Target, a divalent metal cation (Fe/Co/Zn/Cd) transporter from Canibacter: MTSTSPAGAQPSDNELLQQLEAELLQITNIDRVVRVTLFHIDGETLVVGAKVSLPAELEMRQVSAALTVAERRINRLLPAAKHIFVTPDVYFDDTLTASTSTIVTLSYD

Starting antibody Fv, numbered sequentially along each chain: VH: EVQLQQSGPELVKPGASVKISCKASGYSSTIKFIHWVKQSHGKSLEWVGYTFTRSGYAGYNQKFKSKATLTLDNSSRTAYMELRSLTSEDSAVYYCVRQQKSYSYPNKLYWGQGTTLTVSS VL: DIKMTQSPSSMYASLGERVTITCKASQGIFGEISWFQQKPGKSPKTLIYRSEKLADGVPSRFSGSGSGQDYSLTISSLEYEDMGIYYCLQIFLIPFTFGAGTKLELK

Structure prediction before any mutation:
């Protein structure tokens, strides 16, 4: 009935990370998704961190607009996320293997 | 240079489904998105949605979400758009459009040759 | 959705004339506008991307400009081969949206 999840990654988590990468990279002024991290705290709190790169020549208002769109898309895909943090970077080397995705589960007694 | 080759014209009856293909020749890791655009009667253009080439994930214009299904076959480097429950209002030329997310040519759009769909009784 | 209001809908112009076509977006789009040309029976050809950048192989008589909500495409000296329909397209936010087109005809 309910899948008894084995220890480790959930099957839907990898699919979700792929969806997040696509939606973030689709944003016109985001030219690379550097990292997406899902933080599972005490089994109840989901926090999302995303690091994205944008062209160096953008004005601050353009950066702000792109990050706001990114935050809204993450929230739409993950309505349960309690906090969403999107940080900018500058990235201009097409030869780097850039996009990484990380799931971090934090357990606390 | 990467080129897009679309499948040929389709003549179909109302109520049927059709699947239009878009094959990328000379495919490069810098192609991130294949978009689909509907052009009605040679003038009105509408964006249908996209497929993300790494994963096959598709995003849709809400107007087309019940009409279109966008898929990707990585082994053949071919994107597909299936249109269902066809009516005469679906008669149009459909374009696939590649969007490159490379540092050198950010977001430059490259258009396929188009596929004419005619829905007639 | 971002509405793109393109004007004029059609125009007649003489060879050598300076031609300007405009698009107004319903909100700021930060220069994320593409201009393309479509000749009868042909697929679209991108002329300008990112508001002002000339696509490869496009003659230098074409230029783009604008900021915020207001953008324009200019042909500095009209040539016979420039007849066709011109469109703007915003790619700032999905759904991507198009102007209604400008049909350019020789006077």
């Amino acid at each position: 009935m309910t899948s008894t999840s084995p220890a480790g990654a959930q099957p839907s988590d990898n699919e979700l990370l792929q969806q997040l990468e696509a939606e973030l990279l689709q944003i016109t002024n985001i030219d690379r998704v550097v990292r997406v991290t899902l933080f599972h705290i005490d089994g109840e709190t989901l926090v999302v961190g995303a690091k994205v790169s944008l062209p160096a020549e953008l004005e601050m208002r353009q950066v702000s607009a792109a990050l706001t769109v990114a935050e809204r898309r993450i929230n739409r895909l993950l309505p349960a996320a309690k906090h969403i943090f999107v940080t900018p970077d500058v990235y201009f080397d097409d030869t780097l293997t850039a996009s990484t995705s990380t799931i971090v589960t934090l357990s606390y007694d | 240079e990467v080129q897009l080759q679309q499948s040929g014209p389709e003549l179909v009856k109302p109520g049927a489904s059709v699947k239009i293909s878009c094959k990328a020749s000379g495919y490069s890791s810098t192609i991130k998105f294949i978009h689909w655009v509907k052009q009605s009667h040679g003038k009105s253009l509408e964006w249908v949605g996209y497929t993300f080439t790494r994963s096959g994930y598709a995003g849709y214009n809400q107007k087309f979400k019940s009409k279109a299904t966008l898929t990707l076959d990585n082994s053949s480097r071919t994107a597909y758009m299936e249109l269902r429950s066809l009516t005469s209002e679906d008669s149009a030329v459909y374009y696939c459009v590649r969007q490159q997310k490379s540092y050198s040519y950010p977001n430059k759009l490259y258009w396929g040759q188009g596929t004419t769909l005619t829905v007639s009784s | 959705d971002i509405k793109m209001t393109q004007s004029p809908s059609s125009m007649y112009a003489s060879l050598g004339e300076r031609v300007t076509i405009t698009c107004k977006a319903s909100q700021g789009i930060f220069g994320e506008i593409s201009w393309f040309q479509q000749k009868p029976g042909k697929s679209p050809k991108t002329l300008i991307y990112r508001s002002e950048k000339l696509a490869d192989g496009v003659p230098s008589r074409f230029s783009g400009s604008g900021s915020g909500q207001d953008y324009s495409l200019t042909i500095s000296s009209l040539e016979y081969e420039d007849m066709g329909i011109y469109y703007c397209l915003q790619i700032f936010l999905i759904p991507f949206t198009f102007g209604a087109g400008t049909k350019l005809e020789l006077k």

The site comprised a target helix bearing Glu21, Ala22, Glu23, Leu25 and Gln26, the following loop around Thr28, and a second helix bearing Ala65, Val69 and Arg73. The heavy chain covered the first helix, the light chain covered the second, and they met at the loop. All structures and outcomes were computed, and none was measured.

Adding heavy-chain Arg54Lys + Lys101Val and light-chain Phe30Leu was predicted to weaken binding relative to the starting design. In CDR-H3, Lys101 had hydrogen-bonded to the backbone of target Leu25, Ile27, Thr28 and Ile30, whereas valine only grazed Leu25. Heavy-chain Lys54 kept the salt bridge to target Glu21, and light-chain residue 30 moved from target Ala65 to Thr68 as the pose shifted. An amine suits exposed carbonyls at a helix end, so losing Lys101 was a plausible cause.

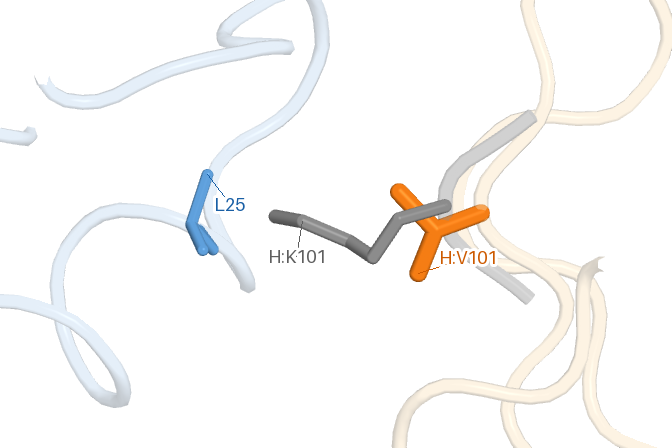
Heavy-chain Lys101Val near target Leu25, with the old binder laid onto the new pose, the old side chain gray, the new one orange and the target blue. Throughout, dashed lines are the polar contacts of just the one model drawn; the text follows the consensus of the predictions, so the two can differ.

With heavy-chain Lys32Arg + Tyr50Thr and light-chain Ile91Thr, predicted binding weakened sharply. Heavy-chain Lys32 had rested on target Leu25, and light-chain Ile91 on target Thr28. Tyr50, in CDR-H2, had hydrogen-bonded to target Glu23 and lain against Gln26, a reach that threonine probably could not match. The mutant could not be placed reliably, leaving its contacts unknown.

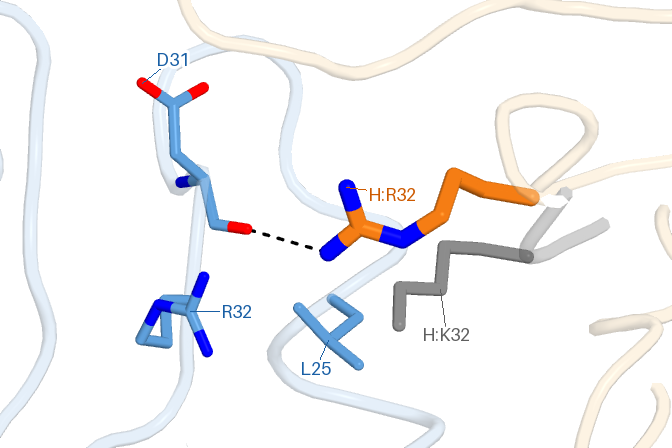
Heavy-chain Lys32Arg with target Leu25, Asp31 and Arg32.

According to the prediction, the mutant with heavy-chain Tyr57Leu + Ser102Asn and light-chain Ile94Asp bound far worse than the starting design. Tyr57, in CDR-H2, had covered target Gln19, Ala22 and Glu23, hydrogen-bonding to the last. Heavy-chain Ser102 had only skimmed the target, while light-chain Ile94 had leaned on target Arg73. Lost packing surface may have mattered, but no dependable pose emerged to show it.

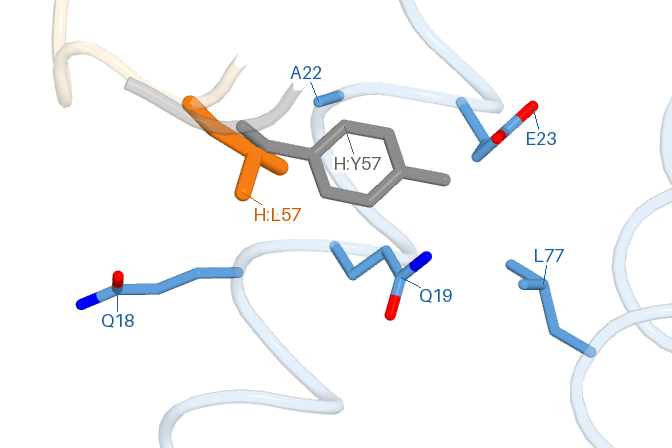
Heavy-chain Tyr57Leu with target Gln19, Ala22 and Glu23.

Next came heavy-chain Tyr57Asn + Asn107Asp and light-chain Phe30Trp, which greatly diminished modelled binding. Asn107, in CDR-H3, had hydrogen-bonded to the backbone of target Thr28, and aspartate lacks its amide donor. The mutant also removed the heavy-chain Tyr57 ring and enlarged the light-chain ring beside target Ala65. Its placement was too uncertain to separate these possible causes.

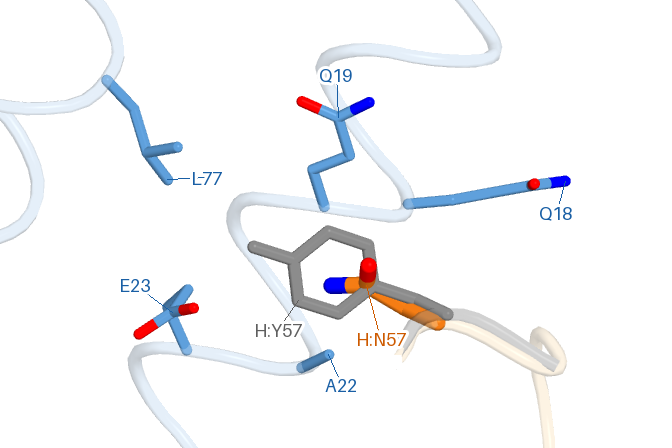
Heavy-chain Tyr57Asn laid onto the earlier pose, with target Gln19, Ala22 and Glu23.

Introducing heavy-chain Tyr50Phe + Tyr57Val and light-chain Phe96Tyr was expected to make binding much weaker. Both heavy-chain tyrosines had hydrogen-bonded to target Glu23, and neither replacement side chain could do so. Light-chain Phe96 had only brushed target Gln26. Leaving the Glu23 carboxylate without these partners was a possible explanation, although there was no trustworthy pose to confirm it.

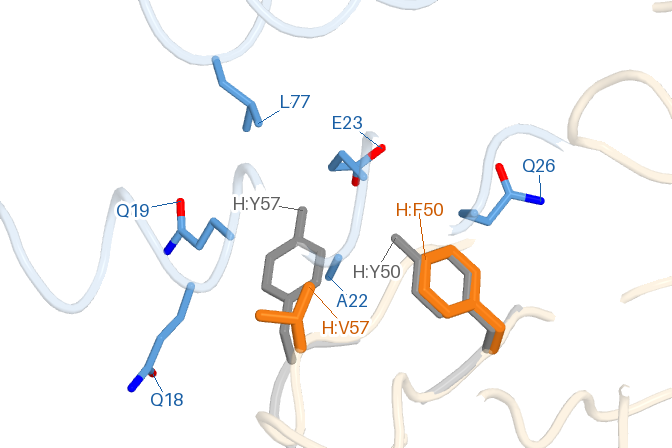
Heavy-chain Tyr50Phe + Tyr57Val laid onto the earlier pose, with target Gln19, Ala22, Glu23 and Gln26.

With heavy-chain Tyr57Val + Ser104Gly and light-chain Phe96Tyr, predicted binding improved, and this mutant became the best design so far. In a shifted pose, heavy-chain Val57 sat against target Gln18 and Gln19, while heavy-chain Tyr50 gained packing against target Ala22 and Glu23. In CDR-H3, where serine had hardly met the target, the Gly104 backbone hydrogen-bonded to target Asp31. Tyr96, in CDR-L3, hydrogen-bonded to target Gln26 and Arg73, linking the two helices. The previous mutant shared Tyr57Val and Phe96Tyr, so the difference lay in keeping heavy-chain Tyr50, gaining the flexible Gly104, or both.

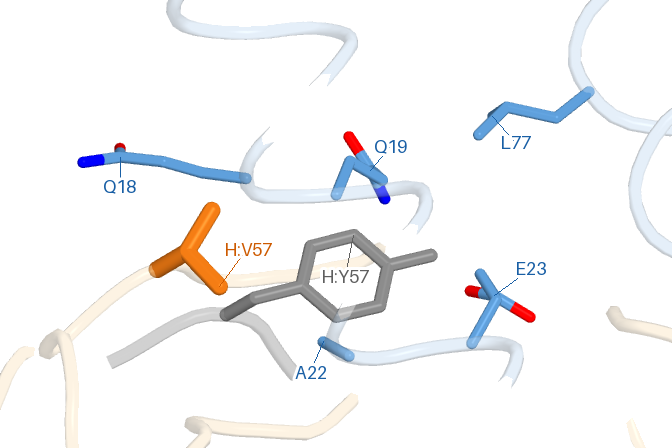
Heavy-chain Tyr57Val with target Gln18, Gln19, Ala22 and Glu23.

The heavy-chain Phe52Tyr + Arg54Pro + Lys101Arg mutant was predicted to bind far worse than the best design so far. The pose moved, residue 52 kept target Leu25 but lost Ala22, and proline abolished the salt bridge to target Glu21. Heavy-chain Lys101 had hydrogen-bonded to the target backbone at Leu25, Ile27 and Ile30, whereas arginine reached Thr28 and Ile30. Its broader head may have fitted the helix end less well.

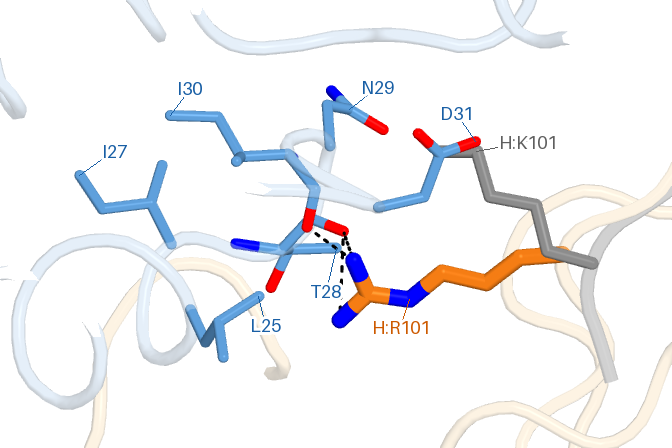
Heavy-chain Lys101Arg with target Leu25, Ile27, Thr28 and Ile30, the old binder laid onto the new pose.

Heavy-chain Val57Glu + Gln99Leu and light-chain Pro95Leu were examined together, and computed binding fell steeply. Heavy-chain Glu57 gave up valine's packing against target Gln18 and Gln19 and scarcely reached Ala22. Both leucines lost the faint contacts of their predecessors. The pose also shifted, taking heavy-chain Phe33 off target Ala22 and Gln26. A carboxylate may have been unwelcome beside this already acidic helix.

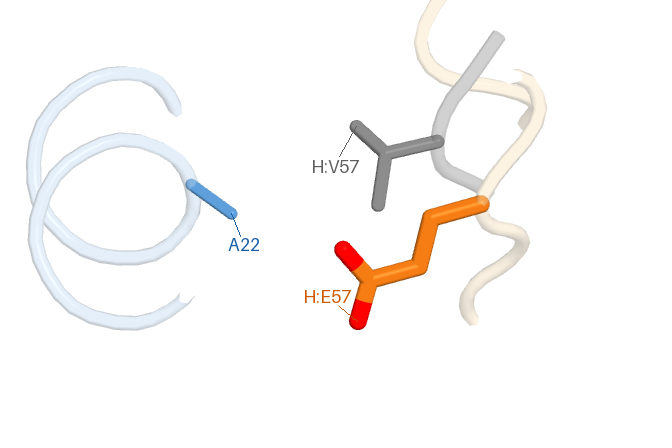
Heavy-chain Val57Glu with target Ala22, the old binder laid onto the new pose.

Adding light-chain Phe30Tyr + Glu32Asp + Phe92Val was predicted to tighten binding, and all three were carried forward. In CDR-L1, Tyr30 stayed on target Ala65 and Val69, lost Thr68 and gained a hydrogen bond to Arg72, which light-chain Gln27 now also engaged. Tyrosine seemed well suited to a nonpolar patch with a charged rim. Light-chain Asp32 still hydrogen-bonded to target Thr28, though no longer to its backbone, and light-chain Val92 preserved the contacts with target Val69 and Arg73. No single substitution could be credited.

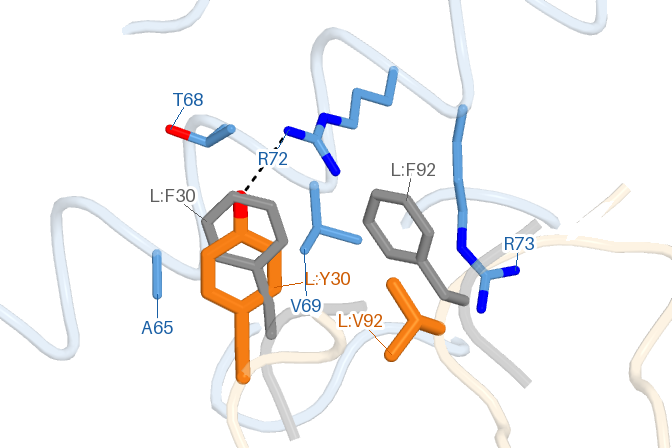
Light-chain Phe30Tyr + Phe92Val with target Ala65, Thr68, Val69, Arg72 and Arg73.

With heavy-chain Phe33Thr + Tyr50Trp and light-chain Gly28Arg, modelled binding weakened greatly. Phe33, in CDR-H1, had spanned target Ala22, Leu25 and Gln26, but threonine merely grazed Gln26. Heavy-chain Trp50 still lay against target Ala22 and Glu23, yet lost Gln26 and the hydrogen bond to Glu23. Light-chain residue 28 remained at the fringe of target Arg72, so the heavy-chain losses seemed the likelier cause.

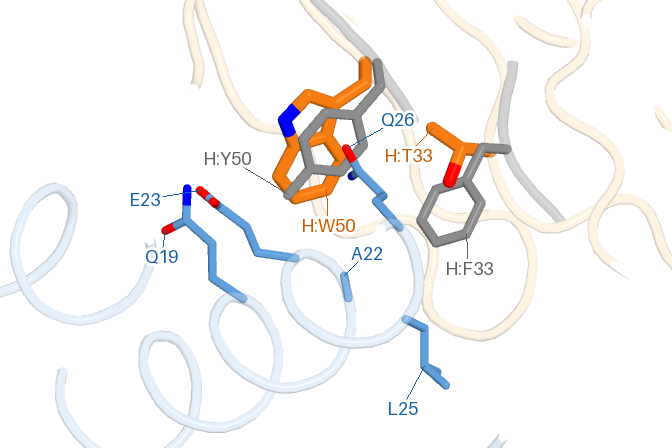
Heavy-chain Phe33Thr + Tyr50Trp with target Ala22, Glu23, Leu25 and Gln26.

By the prediction, the mutant with heavy-chain Phe33Leu + Arg54Val and light-chain Val92Ile bound worse than the best design so far. Heavy-chain Leu33 held target Gln26 but not Ala22 or Leu25, and heavy-chain Val54 could not pair with target Glu21. Light-chain Ile92 reproduced valine's contacts. New CDR-H2 packing against target Gln18 and Glu21 apparently did not make up for the missing ring and charge.

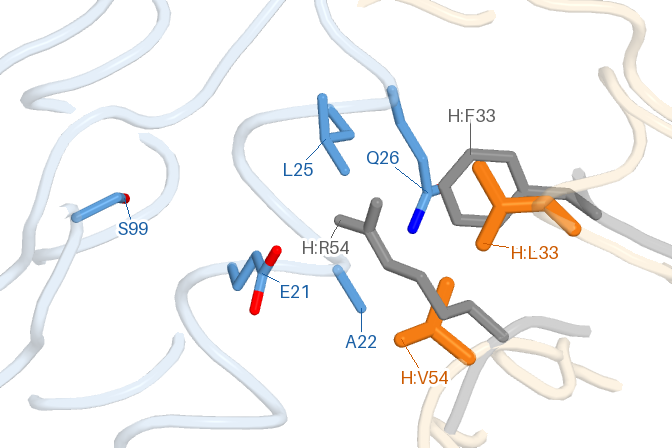
Heavy-chain Phe33Leu + Arg54Val with target Glu21, Ala22, Leu25 and Gln26.

The next mutant carried heavy-chain Phe52Leu + Arg54Gln + Asn107Ser, which diminished predicted binding. Leu52 retained target Ala22 but lost Leu25, and neutral Gln54 gave up the salt bridge to target Glu21. Serine made no lasting contact, but heavy-chain Asn107 had by then become marginal, which pointed toward the CDR-H2 substitutions.

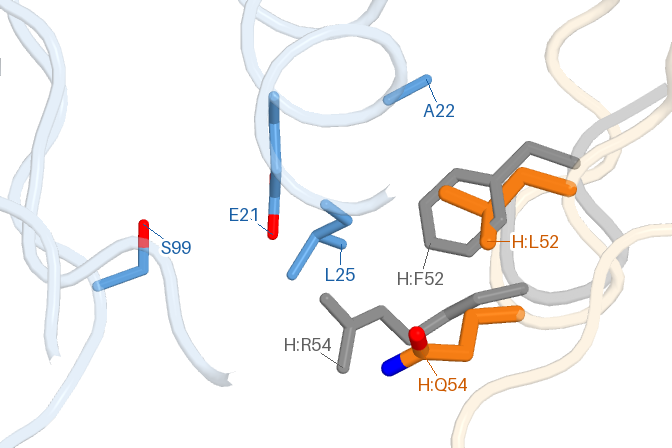
Heavy-chain Phe52Leu + Arg54Gln with target Glu21, Ala22 and Leu25.

Introducing heavy-chain Phe33Val and light-chain Asp32Lys + Tyr96Ser was expected to make binding far weaker. These substitutions removed the ring over target Ala22, Leu25 and Gln26, reversed the charge beside target Thr28, and shortened the side chain linking target Gln26 and Arg73. Any of them could have been costly, and the modelled complex was too uncertain to say which.

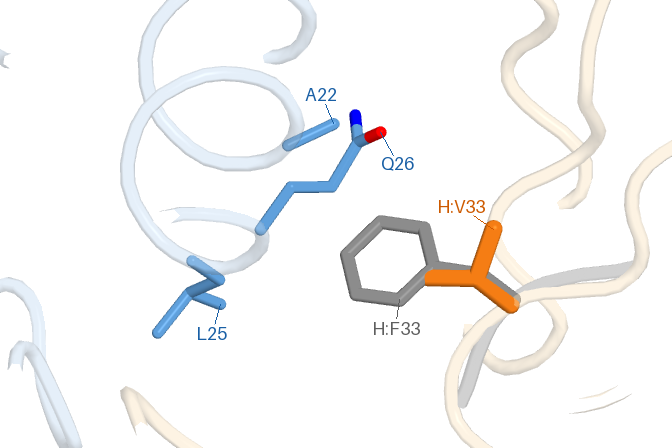
Heavy-chain Phe33Val laid onto the earlier pose, with target Ala22, Leu25 and Gln26.

With heavy-chain Tyr103Ser and light-chain Tyr30Glu + Pro95Tyr, computed binding dropped sharply. Tyr103, in CDR-H3, had rested on target Asp31 and Pro55, and serine held neither. Light-chain Glu30 kept target Ala65 and formed a salt bridge to Arg61, but lost Val69 and Arg72. Light-chain Tyr95 settled against target Arg76, which lost its salt bridge to light-chain Asp1. The new contacts seemed a poor trade for the old.

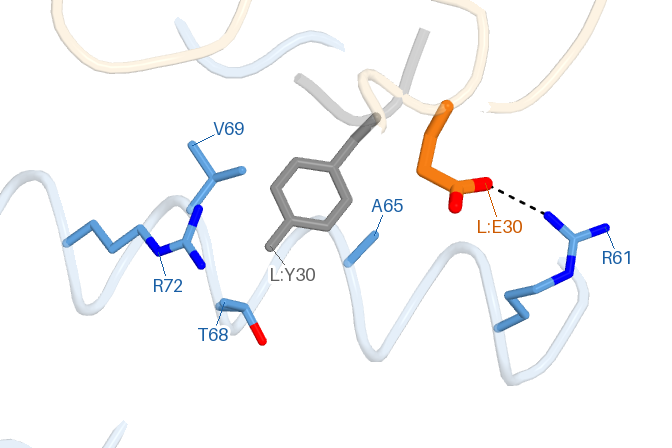
Light-chain Tyr30Glu with target Arg61, Ala65, Val69 and Arg72.

The mutant with heavy-chain Ser55Thr + Lys108Pro and light-chain Ile91Tyr was predicted to bind better than the best design so far, and replaced it. Heavy-chain Thr55 just reached target Gln18 and Glu21, while heavy-chain residue 108 had no stable contact before or after. Light-chain Tyr91 kept isoleucine's backbone hydrogen bond to target Arg73. These contacts did not explain the gain. CDR-H3 may have been reshaped, since its Gly104 gained a backbone hydrogen bond with target Asn29, its Lys101 regained the target Leu25 backbone, and its Tyr103 left target Pro55.

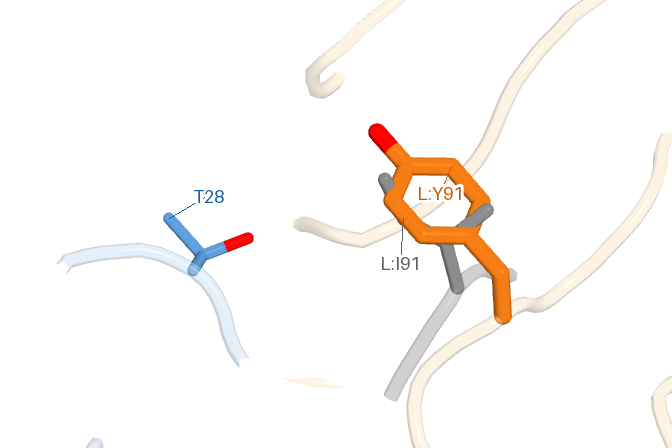
Light-chain Ile91Tyr with target Thr28.

Heavy-chain Phe33Tyr + Thr55Asp and light-chain Asp32Ser were then examined, and predicted binding was greatly reduced. No reliable pose resulted. The added hydroxyl may have fitted poorly against target Ala22 and Leu25, the new aspartate may have repelled target Glu21, or serine may have lost the hydrogen bond to target Thr28.

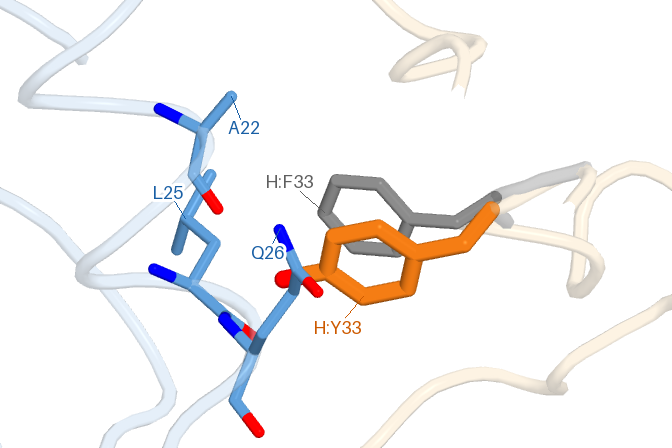
Heavy-chain Phe33Tyr laid onto the earlier pose, with target Ala22, Leu25 and Gln26.

The best design overall carried heavy-chain Ser55Thr + Tyr57Val + Ser104Gly + Lys108Pro and light-chain Phe30Tyr + Glu32Asp + Ile91Tyr + Phe92Val + Phe96Tyr. It had a confidently modelled interface and was predicted to bind far better than the starting design.

Final sequence: VH: EVQLQQSGPELVKPGASVKISCKASGYSSTIKFIHWVKQSHGKSLEWVGYTFTRTGVAGYNQKFKSKATLTLDNSSRTAYMELRSLTSEDSAVYYCVRQQKSYGYPNPLYWGQGTTLTVSS VL: DIKMTQSPSSMYASLGERVTITCKASQGIYGDISWFQQKPGKSPKTLIYRSEKLADGVPSRFSGSGSGQDYSLTISSLEYEDMGIYYCLQYVLIPYTFGAGTKLELK

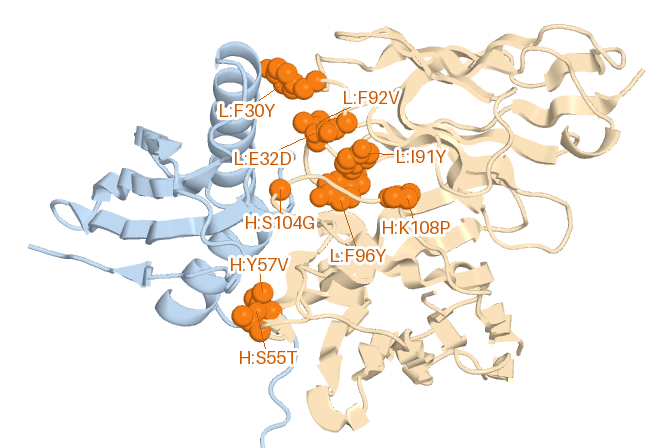
The whole final complex, with the target pale blue, the binder pale orange and the side chains that differ from the start as orange spheres.

On the target's first helix, the predictions favored heavy-chain Phe33 and Phe52 over the nonpolar Ala22 and Leu25, heavy-chain Tyr50 as a hydrogen-bond donor to Glu23, and a positive charge at heavy-chain 54 facing Glu21. A compact valine sufficed at heavy-chain 57 alongside Tyr50 and Gly104. At the target's loop, they favored heavy-chain Lys101 and Gly104 for backbone hydrogen bonds, and an acidic light-chain residue 32 beside target Thr28.

On the second helix, the favored designs used light-chain Tyr30 and Tyr96 to combine packing with hydrogen bonds to target Arg72 and Arg73, respectively. The backbone of light-chain 91 and 92 also held target Arg73, and light-chain Asp1 paired with target Arg76.

The predictions disfavored mutants that shrank the rings at heavy-chain 33, 50, 52 or 103, removed the positive charge at heavy-chain 54 or 101, or placed acids at heavy-chain 55 or 57 or light-chain 30. Because substitutions always came in groups, each of these preferences remained an inference.